# Mutating a minibinder against Paenibacillus PhnB

The target was the PhnB protein from Paenibacillus.

Target sequence: MAVLRAYIFCDNAREQAEYYARVLKGKIGLVETYGDLAGSDYHDPDRVEHLELHAVGAVFYLADMKGAVRGNAMDLTLEFESDEEAGDVFEALAEGSSVLVPFTSMHWGRMYGRLVDRYGVGWMIATSGQDAADGL

Starting binder sequence: QEEEKIQRKIRLTFALQILAQEVENSSNDGDGGKAKIKKLLLQSLTEKVFKEVDKVDPKEVLKEAEAILKQ

In silico complex, binder last:
Amino acid sequence: MAVLRAYIFCDNAREQAEYYARVLKGKIGLVETYGDLAGSDYHDPDRVEHLELHAVGAVFYLADMKGAVRGNAMDLTLEFESDEEAGDVFEALAEGSSVLVPFTSMHWGRMYGRLVDRYGVGWMIATSGQDAADGL
Amino acid sequence: QEEEKIQRKIRLTFALQILAQEVENSSNDGDGGKAKIKKLLLQSLTEKVFKEVDKVDPKEVLKEAEAILKQ
């Protein structure tokens, strides 16, 4: 069975991962640096080659890559059971972001919002929908 | 021992691929052939690592890659 991992290329993967760890109440696990590979006297030993962020039941991969272009064709979607938890995450991601759809109730009972965060990563935040009972 | 060589190969080739992508990200078409030459040199270095991981020093590989980037 395969497992999906997002790989996010960053101008500063450690800073971005620390932000996501705070927002998503996660933690950074493995961090591999160019110093680990080439020695601590390498001129940029803290540059991140590979980083693993554990959050929201998933593992995100991050790495340093200057000038990465993200585009507008892909978002990371988080679905929560709790409206309150989803709202808290959306609000935290929204700081310094471009909010495309404010986090609000949809006419079918789900909460939903969409934004591009301060690092240019697109997010959709949603709650689990009601069952067919809402088929008025 | 053999697992460490495989990991070194993976990490070095991954790092070189990232640096090659940075050449693309920072280049403009007005550079003529400079970006293309840098990518070819980084690709050649990547092939060396892939074939001869036992014979390469990661520090020297990354120094060579950075020298290519500064050309």

All structures and outcomes here came from computation, and no affinity was measured.

## The middle of helix 1

With F14Y/I18F, predicted binding worsened relative to the starting design, which remained the reference. Binder Phe14 had rested against target Tyr7 and Glu49, whereas tyrosine only grazed Glu49. Phe18 kept isoleucine's contacts with target Phe9 and Met65 and added Tyr7 and Ala63. However, binder Arg11 lost its hydrogen bond to the target's Thr33 backbone, suggesting that the larger side chains shifted the helix.

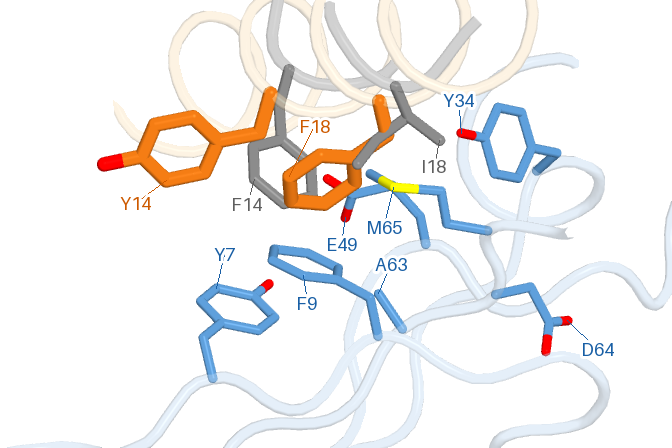
I18F and F14Y near target Tyr7, Phe9, Glu49 and Met65, with old side chains gray, new ones orange and target residues blue. In every panel, a dashed line is a polar contact in that particular model; a bond that most other predictions lack is treated as absent in the text.

What E22Q/L62I did to predicted binding was weaken it greatly. Binder Glu22 had formed a salt bridge with target Arg47, lain against Met65 and Lys66, and hydrogen-bonded to the Lys66 backbone. Glutamine kept these partners but offered Arg47 only a neutral hydrogen bond. In helix 3, Ile62 retained target Leu37 and Tyr42 and added Ala38. The lost charge was a plausible cause, though not an isolated one.

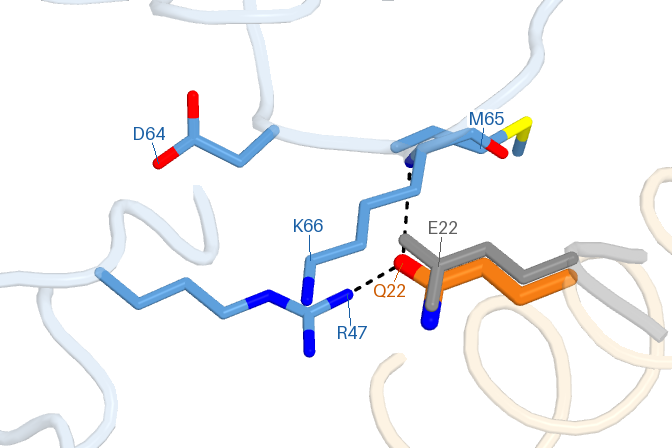
E22Q beside target Arg47, Met65 and Lys66.

A15R/Q21T, compared with the reference, produced far looser predicted binding. Binder Ala15 had sat against target Tyr34, and Gln21 against Met65. The mutant could not be placed reliably, so its contacts were unknown, but arginine may have been too large for alanine's niche.

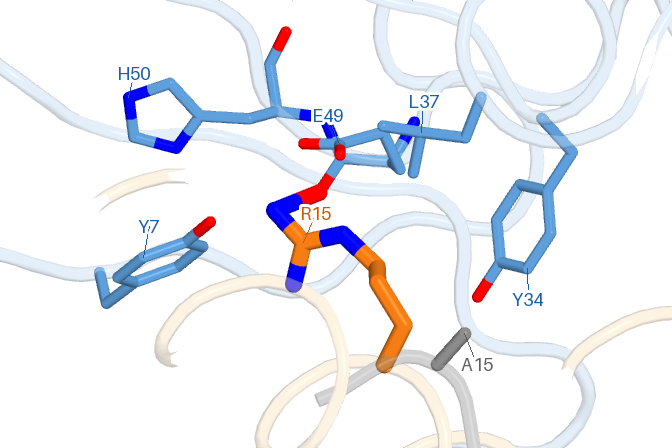
A15R near target Tyr34, Leu37 and Glu49.

The A15V/E22F mutant was also predicted to bind far more weakly, and its position on the target was uncertain. Valine added branched bulk where alanine had met target Tyr34, while phenylalanine could not pair with the charge of target Arg47. Either could have been responsible.

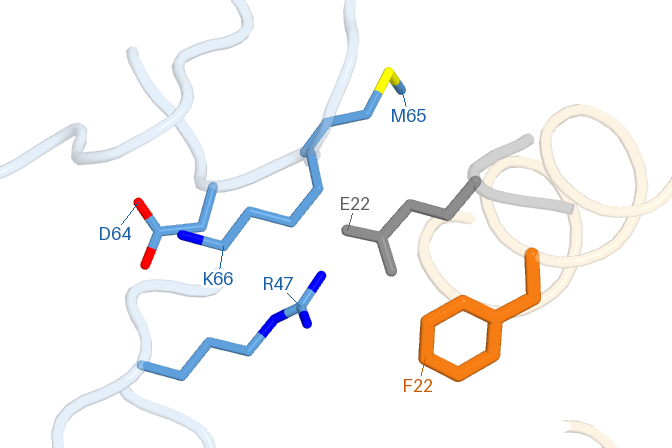
E22F laid onto the reference pose, near target Arg47, Met65 and Lys66.

R11N/F14G rendered the binder much less sticky in the prediction, with no dependable binding mode. Besides bonding to the Thr33 backbone, binder Arg11 had stretched along target Glu32, Leu37 and Glu49 and formed a salt bridge with Glu49. Asparagine lacked that reach and charge. Glycine removed the ring that met target Tyr7, and it also tends to destabilize helices.

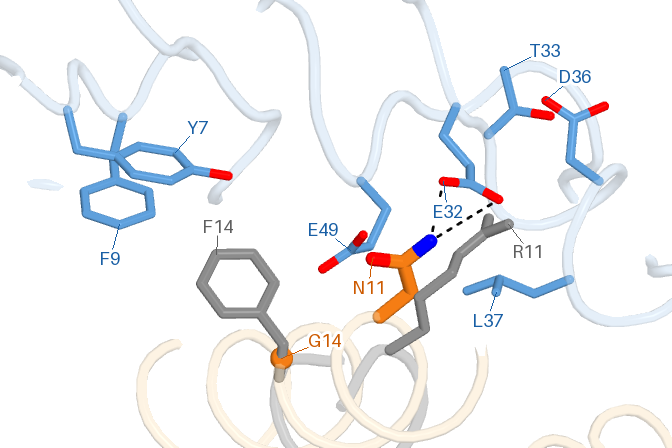
R11N and F14G near target Tyr7, Glu32, Thr33, Leu37 and Glu49.

With E22Y/E66Y present, the binder's predicted hold loosened sharply, and no trustworthy complex emerged. Binder Glu66, in helix 3, had hydrogen-bonded to target Tyr42 and leaned on His43. Both it and Glu22 became bulky neutral rings, probably poor substitutes for carboxylates at these polar sites.

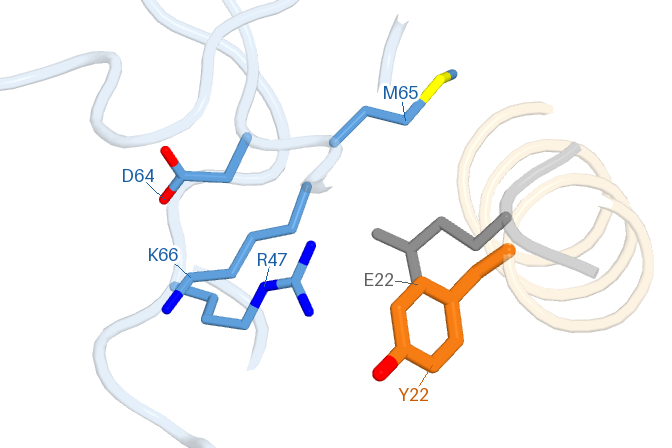
E22Y beside target Arg47, Met65 and Lys66.

## Around the rim of the interface

For R8K/I10Q, predicted binding improved, and this mutant became the reference. Neither helix 1 position made a lasting target contact before or after, so the contacts did not explain the gain.

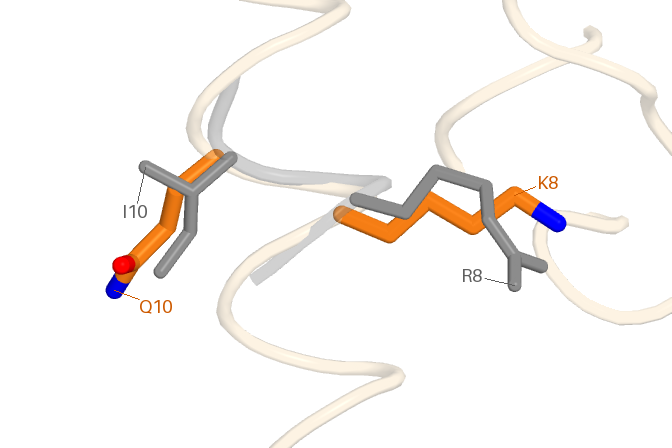
R8K and I10Q, with no target residue close enough to draw.

The effect of E22K/K59I was to weaken predicted binding severely, leaving the docking unresolved. Lysine at binder position 22 would have faced target Arg47 with a like charge. Binder Lys59, in helix 3, had touched target Ala38 and formed a salt bridge with Asp41, which isoleucine could not do.

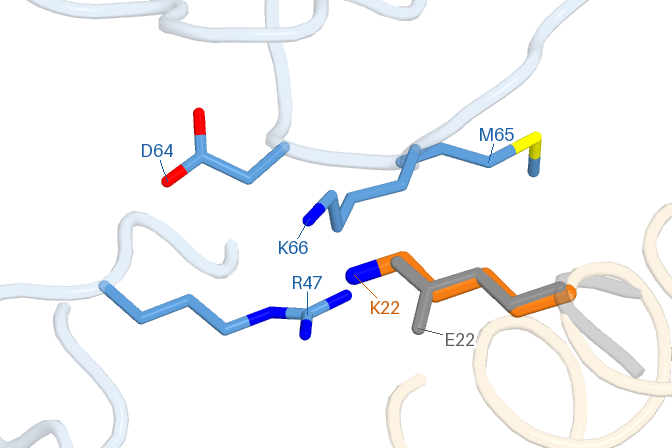
E22K laid onto the reference pose, near target Arg47, Met65 and Lys66.

L19A/F50Q produced looser predicted binding than the reference. Binder Leu19 had just brushed target Arg47, and alanine lost that contact. A salt bridge between binder Arg11 and target Asp36 also disappeared. Position 50, in helix 2, stayed off the target with either residue, so any effect there was presumably indirect.

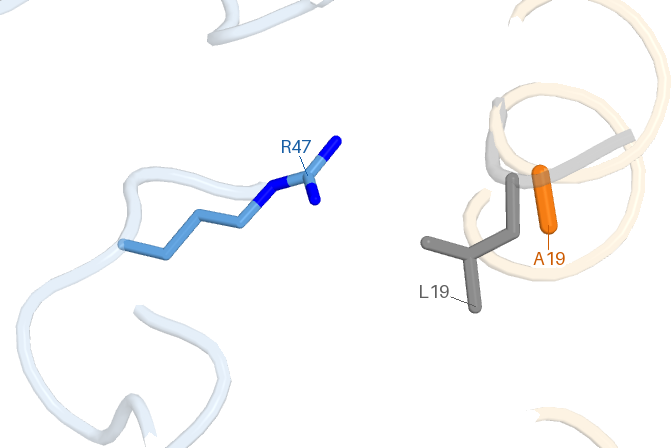
L19A beside target Arg47.

The K63E/E66D mutant was predicted to bind more strongly and became the reference. In the previous reference, binder Glu66 had touched target Tyr42 and His43 but hydrogen-bonded only to His43. The shorter aspartate bonded to both. Glu63 made light contact with Tyr42, where lysine had made no steady contact, and binder Lys59 settled closer against target Asp41. Helix 3 seemed to fit this loop better, though the two mutations shared the credit.

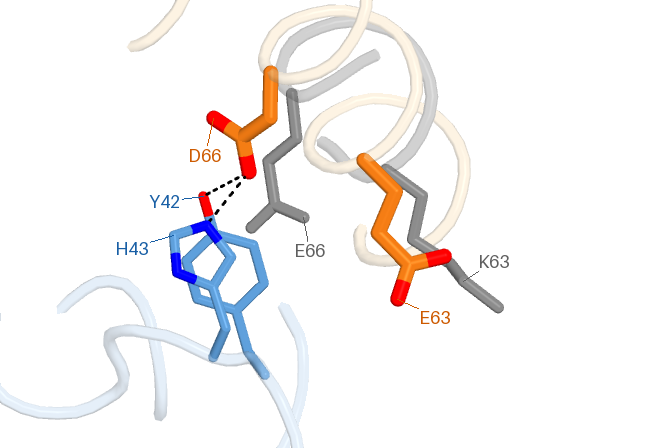
E66D and K63E beside target Tyr42 and His43.

## Contacts along helices 1 and 3

L12F/A15E made the modelled binder far less sticky. Phe12 lost the contact that leucine had made with target Leu37. Glu15 hydrogen-bonded to target Tyr34 but sat close to Glu49, a likely source of repulsion. Binder Arg11 gained a salt bridge with target Glu32 while losing its Thr33 backbone bond.

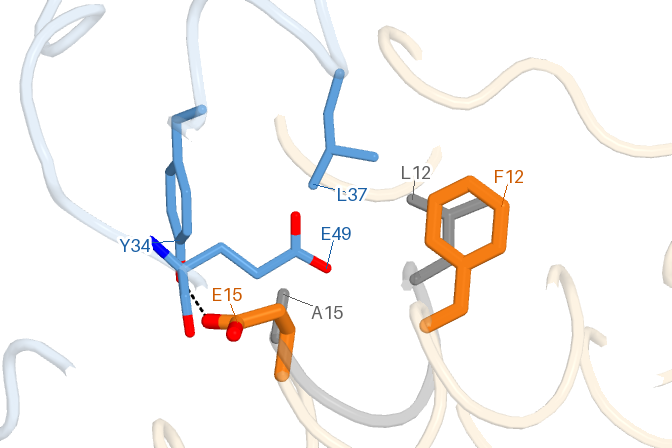
A15E and L12F near target Tyr34, Leu37 and Glu49.

Given E22D/P58L, the predicted hold loosened greatly. Binder Asp22 kept the salt bridge with target Arg47 and the bond to the Lys66 backbone, but no longer reached Met65. Leu58 lost proline's contact with target Leu37, and binder Leu12 came away from Leu37 too. Keeping the charge at position 22 was therefore not enough in this mutant.

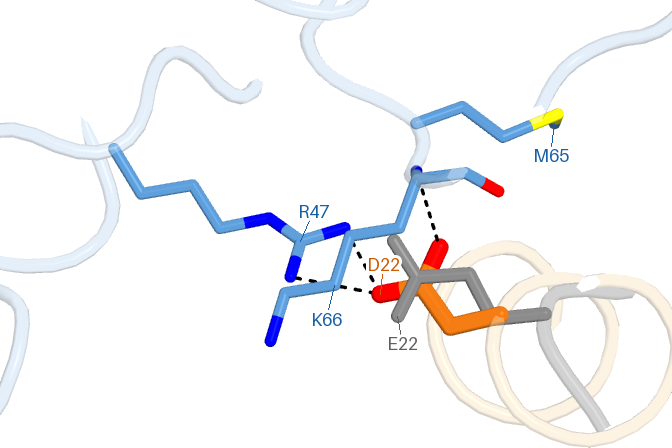
E22D beside target Arg47, Met65 and Lys66.

With R11D/K59N, predicted binding worsened drastically, and the binder's placement was unreliable. Aspartate at binder position 11 would have put a negative charge near target Glu32 and Glu49, while Asn59 could not sustain the salt bridge with target Asp41.

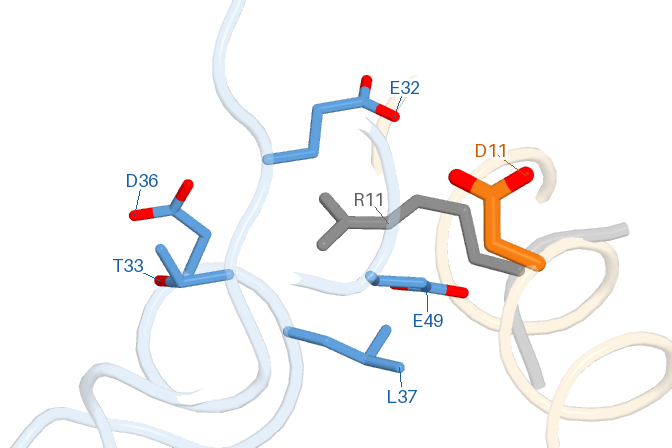
R11D laid onto the reference pose, near target Glu32, Asp36 and Glu49.

What L62I/D66Q did to predicted binding was weaken it. Binder Leu62 had lain against target Tyr34 and Tyr42 in this reference, and isoleucine traded Tyr34 for Leu37 and Ala38. Gln66 kept the hydrogen bond to target Tyr42 but lost the one to His43, suggesting that a short carboxylate suited that loop better.

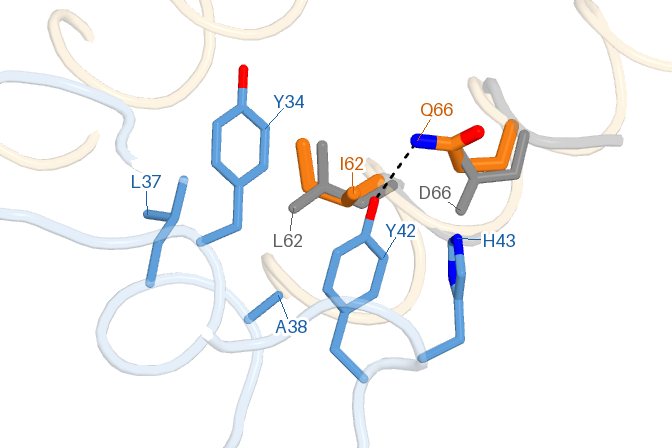
L62I and D66Q near target Tyr34, Leu37, Ala38, Tyr42 and His43.

E22L/P58F gave far looser predicted binding and no credible docked structure. Leucine could supply neither the salt bridge with target Arg47 nor the bond to the Lys66 backbone, and phenylalanine put a large ring where the compact proline had met target Leu37.

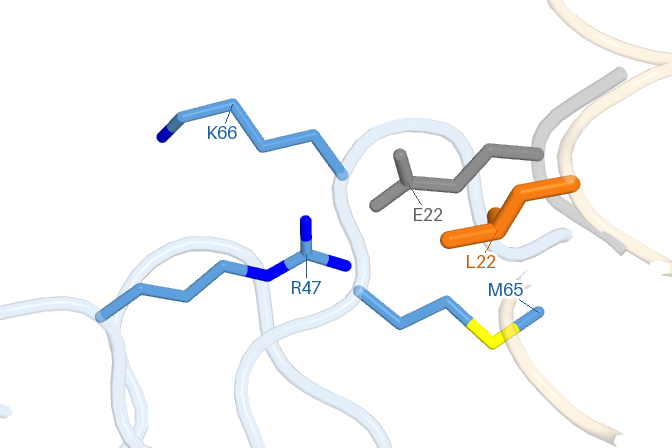
E22L beside target Arg47, Met65 and Lys66.

The Q7E/E22L mutant likewise bound far more weakly in the prediction, with no settled orientation. Binder Gln7 had only skimmed target Glu32, although glutamate there might have been repelled. A second large drop with E22L, this time with Pro58 intact, added to the case for Glu22.

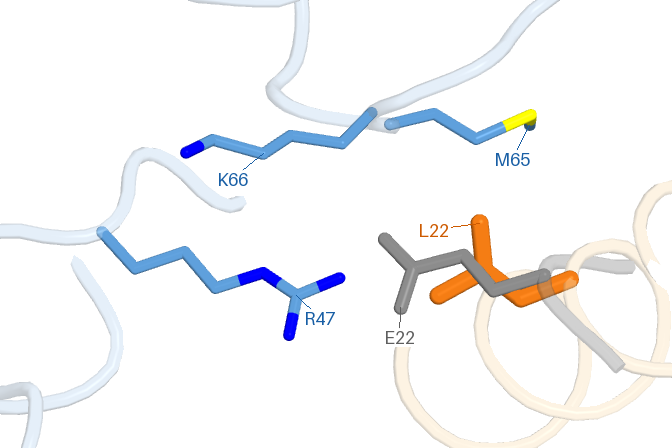
E22L near target Arg47, Met65 and Lys66.

R11M/F14Y left the binder much less sticky by prediction. Met11 touched target Leu37, Glu49 and His50 but lost arginine's salt bridge and backbone hydrogen bond. Tyr14 made only glancing contacts with target Tyr7, Glu49 and His50, echoing its loose fit in the first mutant. Nonpolar contact alone apparently could not replace arginine's polar bonds.

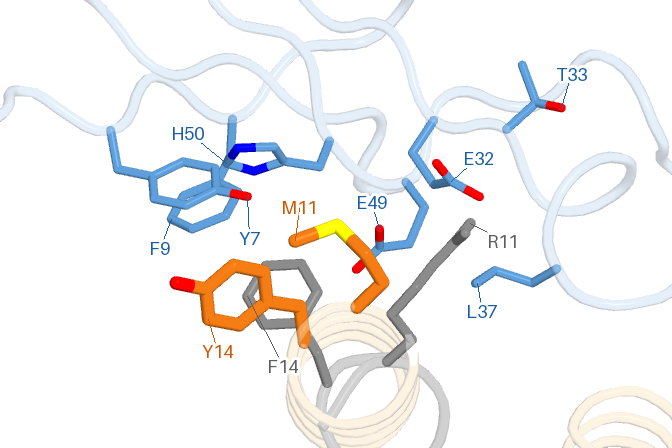
R11M and F14Y near target Tyr7, Thr33, Leu37, Glu49 and His50.

## Position 19 and outlying residues

With L19W/K70N, the predicted hold tightened, and this mutant became the reference. Where binder Leu19 had hardly reached target Arg47, tryptophan lay against both Arg47 and Tyr34. Its broad ring suits aromatic and arginine neighbors. Position 70 had no steady target contact either way, making Trp19 the likelier contributor, although it was not tested alone.

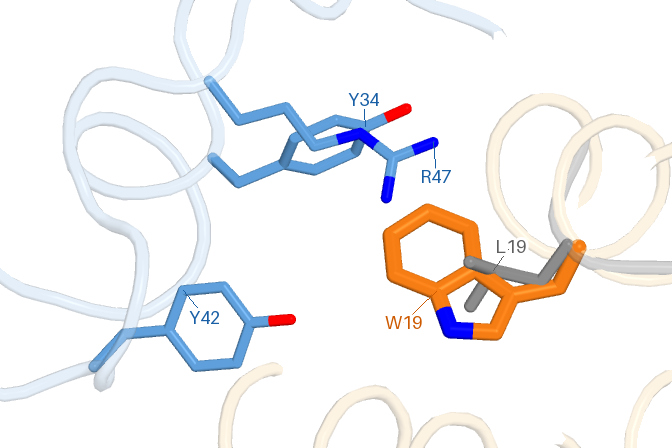
L19W near target Tyr34, Tyr42 and Arg47.

For L41E/L69V, predicted binding held about level, and the reference was kept. Binder positions 41, in helix 2, and 69, in helix 3, made no persistent target contact before or after.

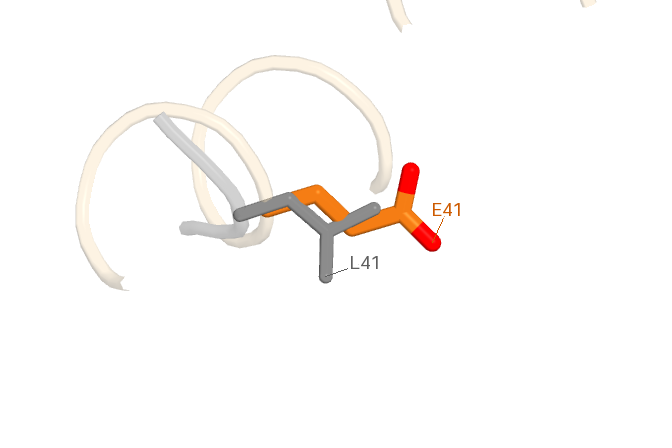
L41E, with no target residue close enough to draw.

## The interface as a whole

The best design carried R8K/I10Q/L19W/K63E/E66D/K70N. It had a confidently modelled interface and was predicted to bind far better than the starting design.

Final binder sequence: QEEEKIQKKQRLTFALQIWAQEVENSSNDGDGGKAKIKKLLLQSLTEKVFKEVDKVDPKEVLEEADAILNQ

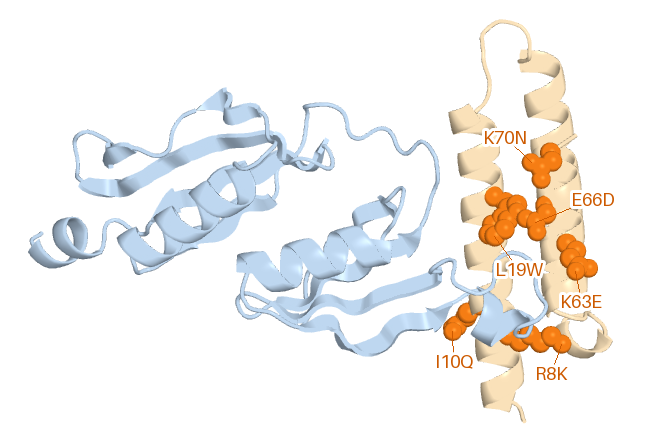
The final complex, with the target pale blue, the binder pale orange and side chains that differ from the start as orange spheres.

Every mutant paired two mutations, so preferences at single positions remained inferences. On helix 1, the predictions favored arginine at 11 for target Glu49 and the Thr33 backbone, and glutamate at 22 for target Arg47, Met65 and the Lys66 backbone. Between them, they favored nonpolar side chains of the appropriate size: Leu12 for target Leu37, Phe14 for Tyr7, a small Ala15 for Tyr34, Ile18 for Phe9 and Met65, and a large Trp19 for Tyr34 and Arg47. Binder Gln21 and Asn25, the latter never mutated, completed the contact with the target's Met65 to Gly67 loop.

On helix 3, the predictions favored Pro58 against target Leu37, a positive Lys59 for Asp41, Leu62 against Tyr34 and Tyr42, and the acidic pair Glu63 and Asp66 at the Tyr42 and His43 loop. They argued against removing or reversing the charges at binder positions 11, 22 and 59, shortening Glu22, enlarging positions 12, 15 or 58, putting tyrosine at 14, and placing an acid near target Glu49.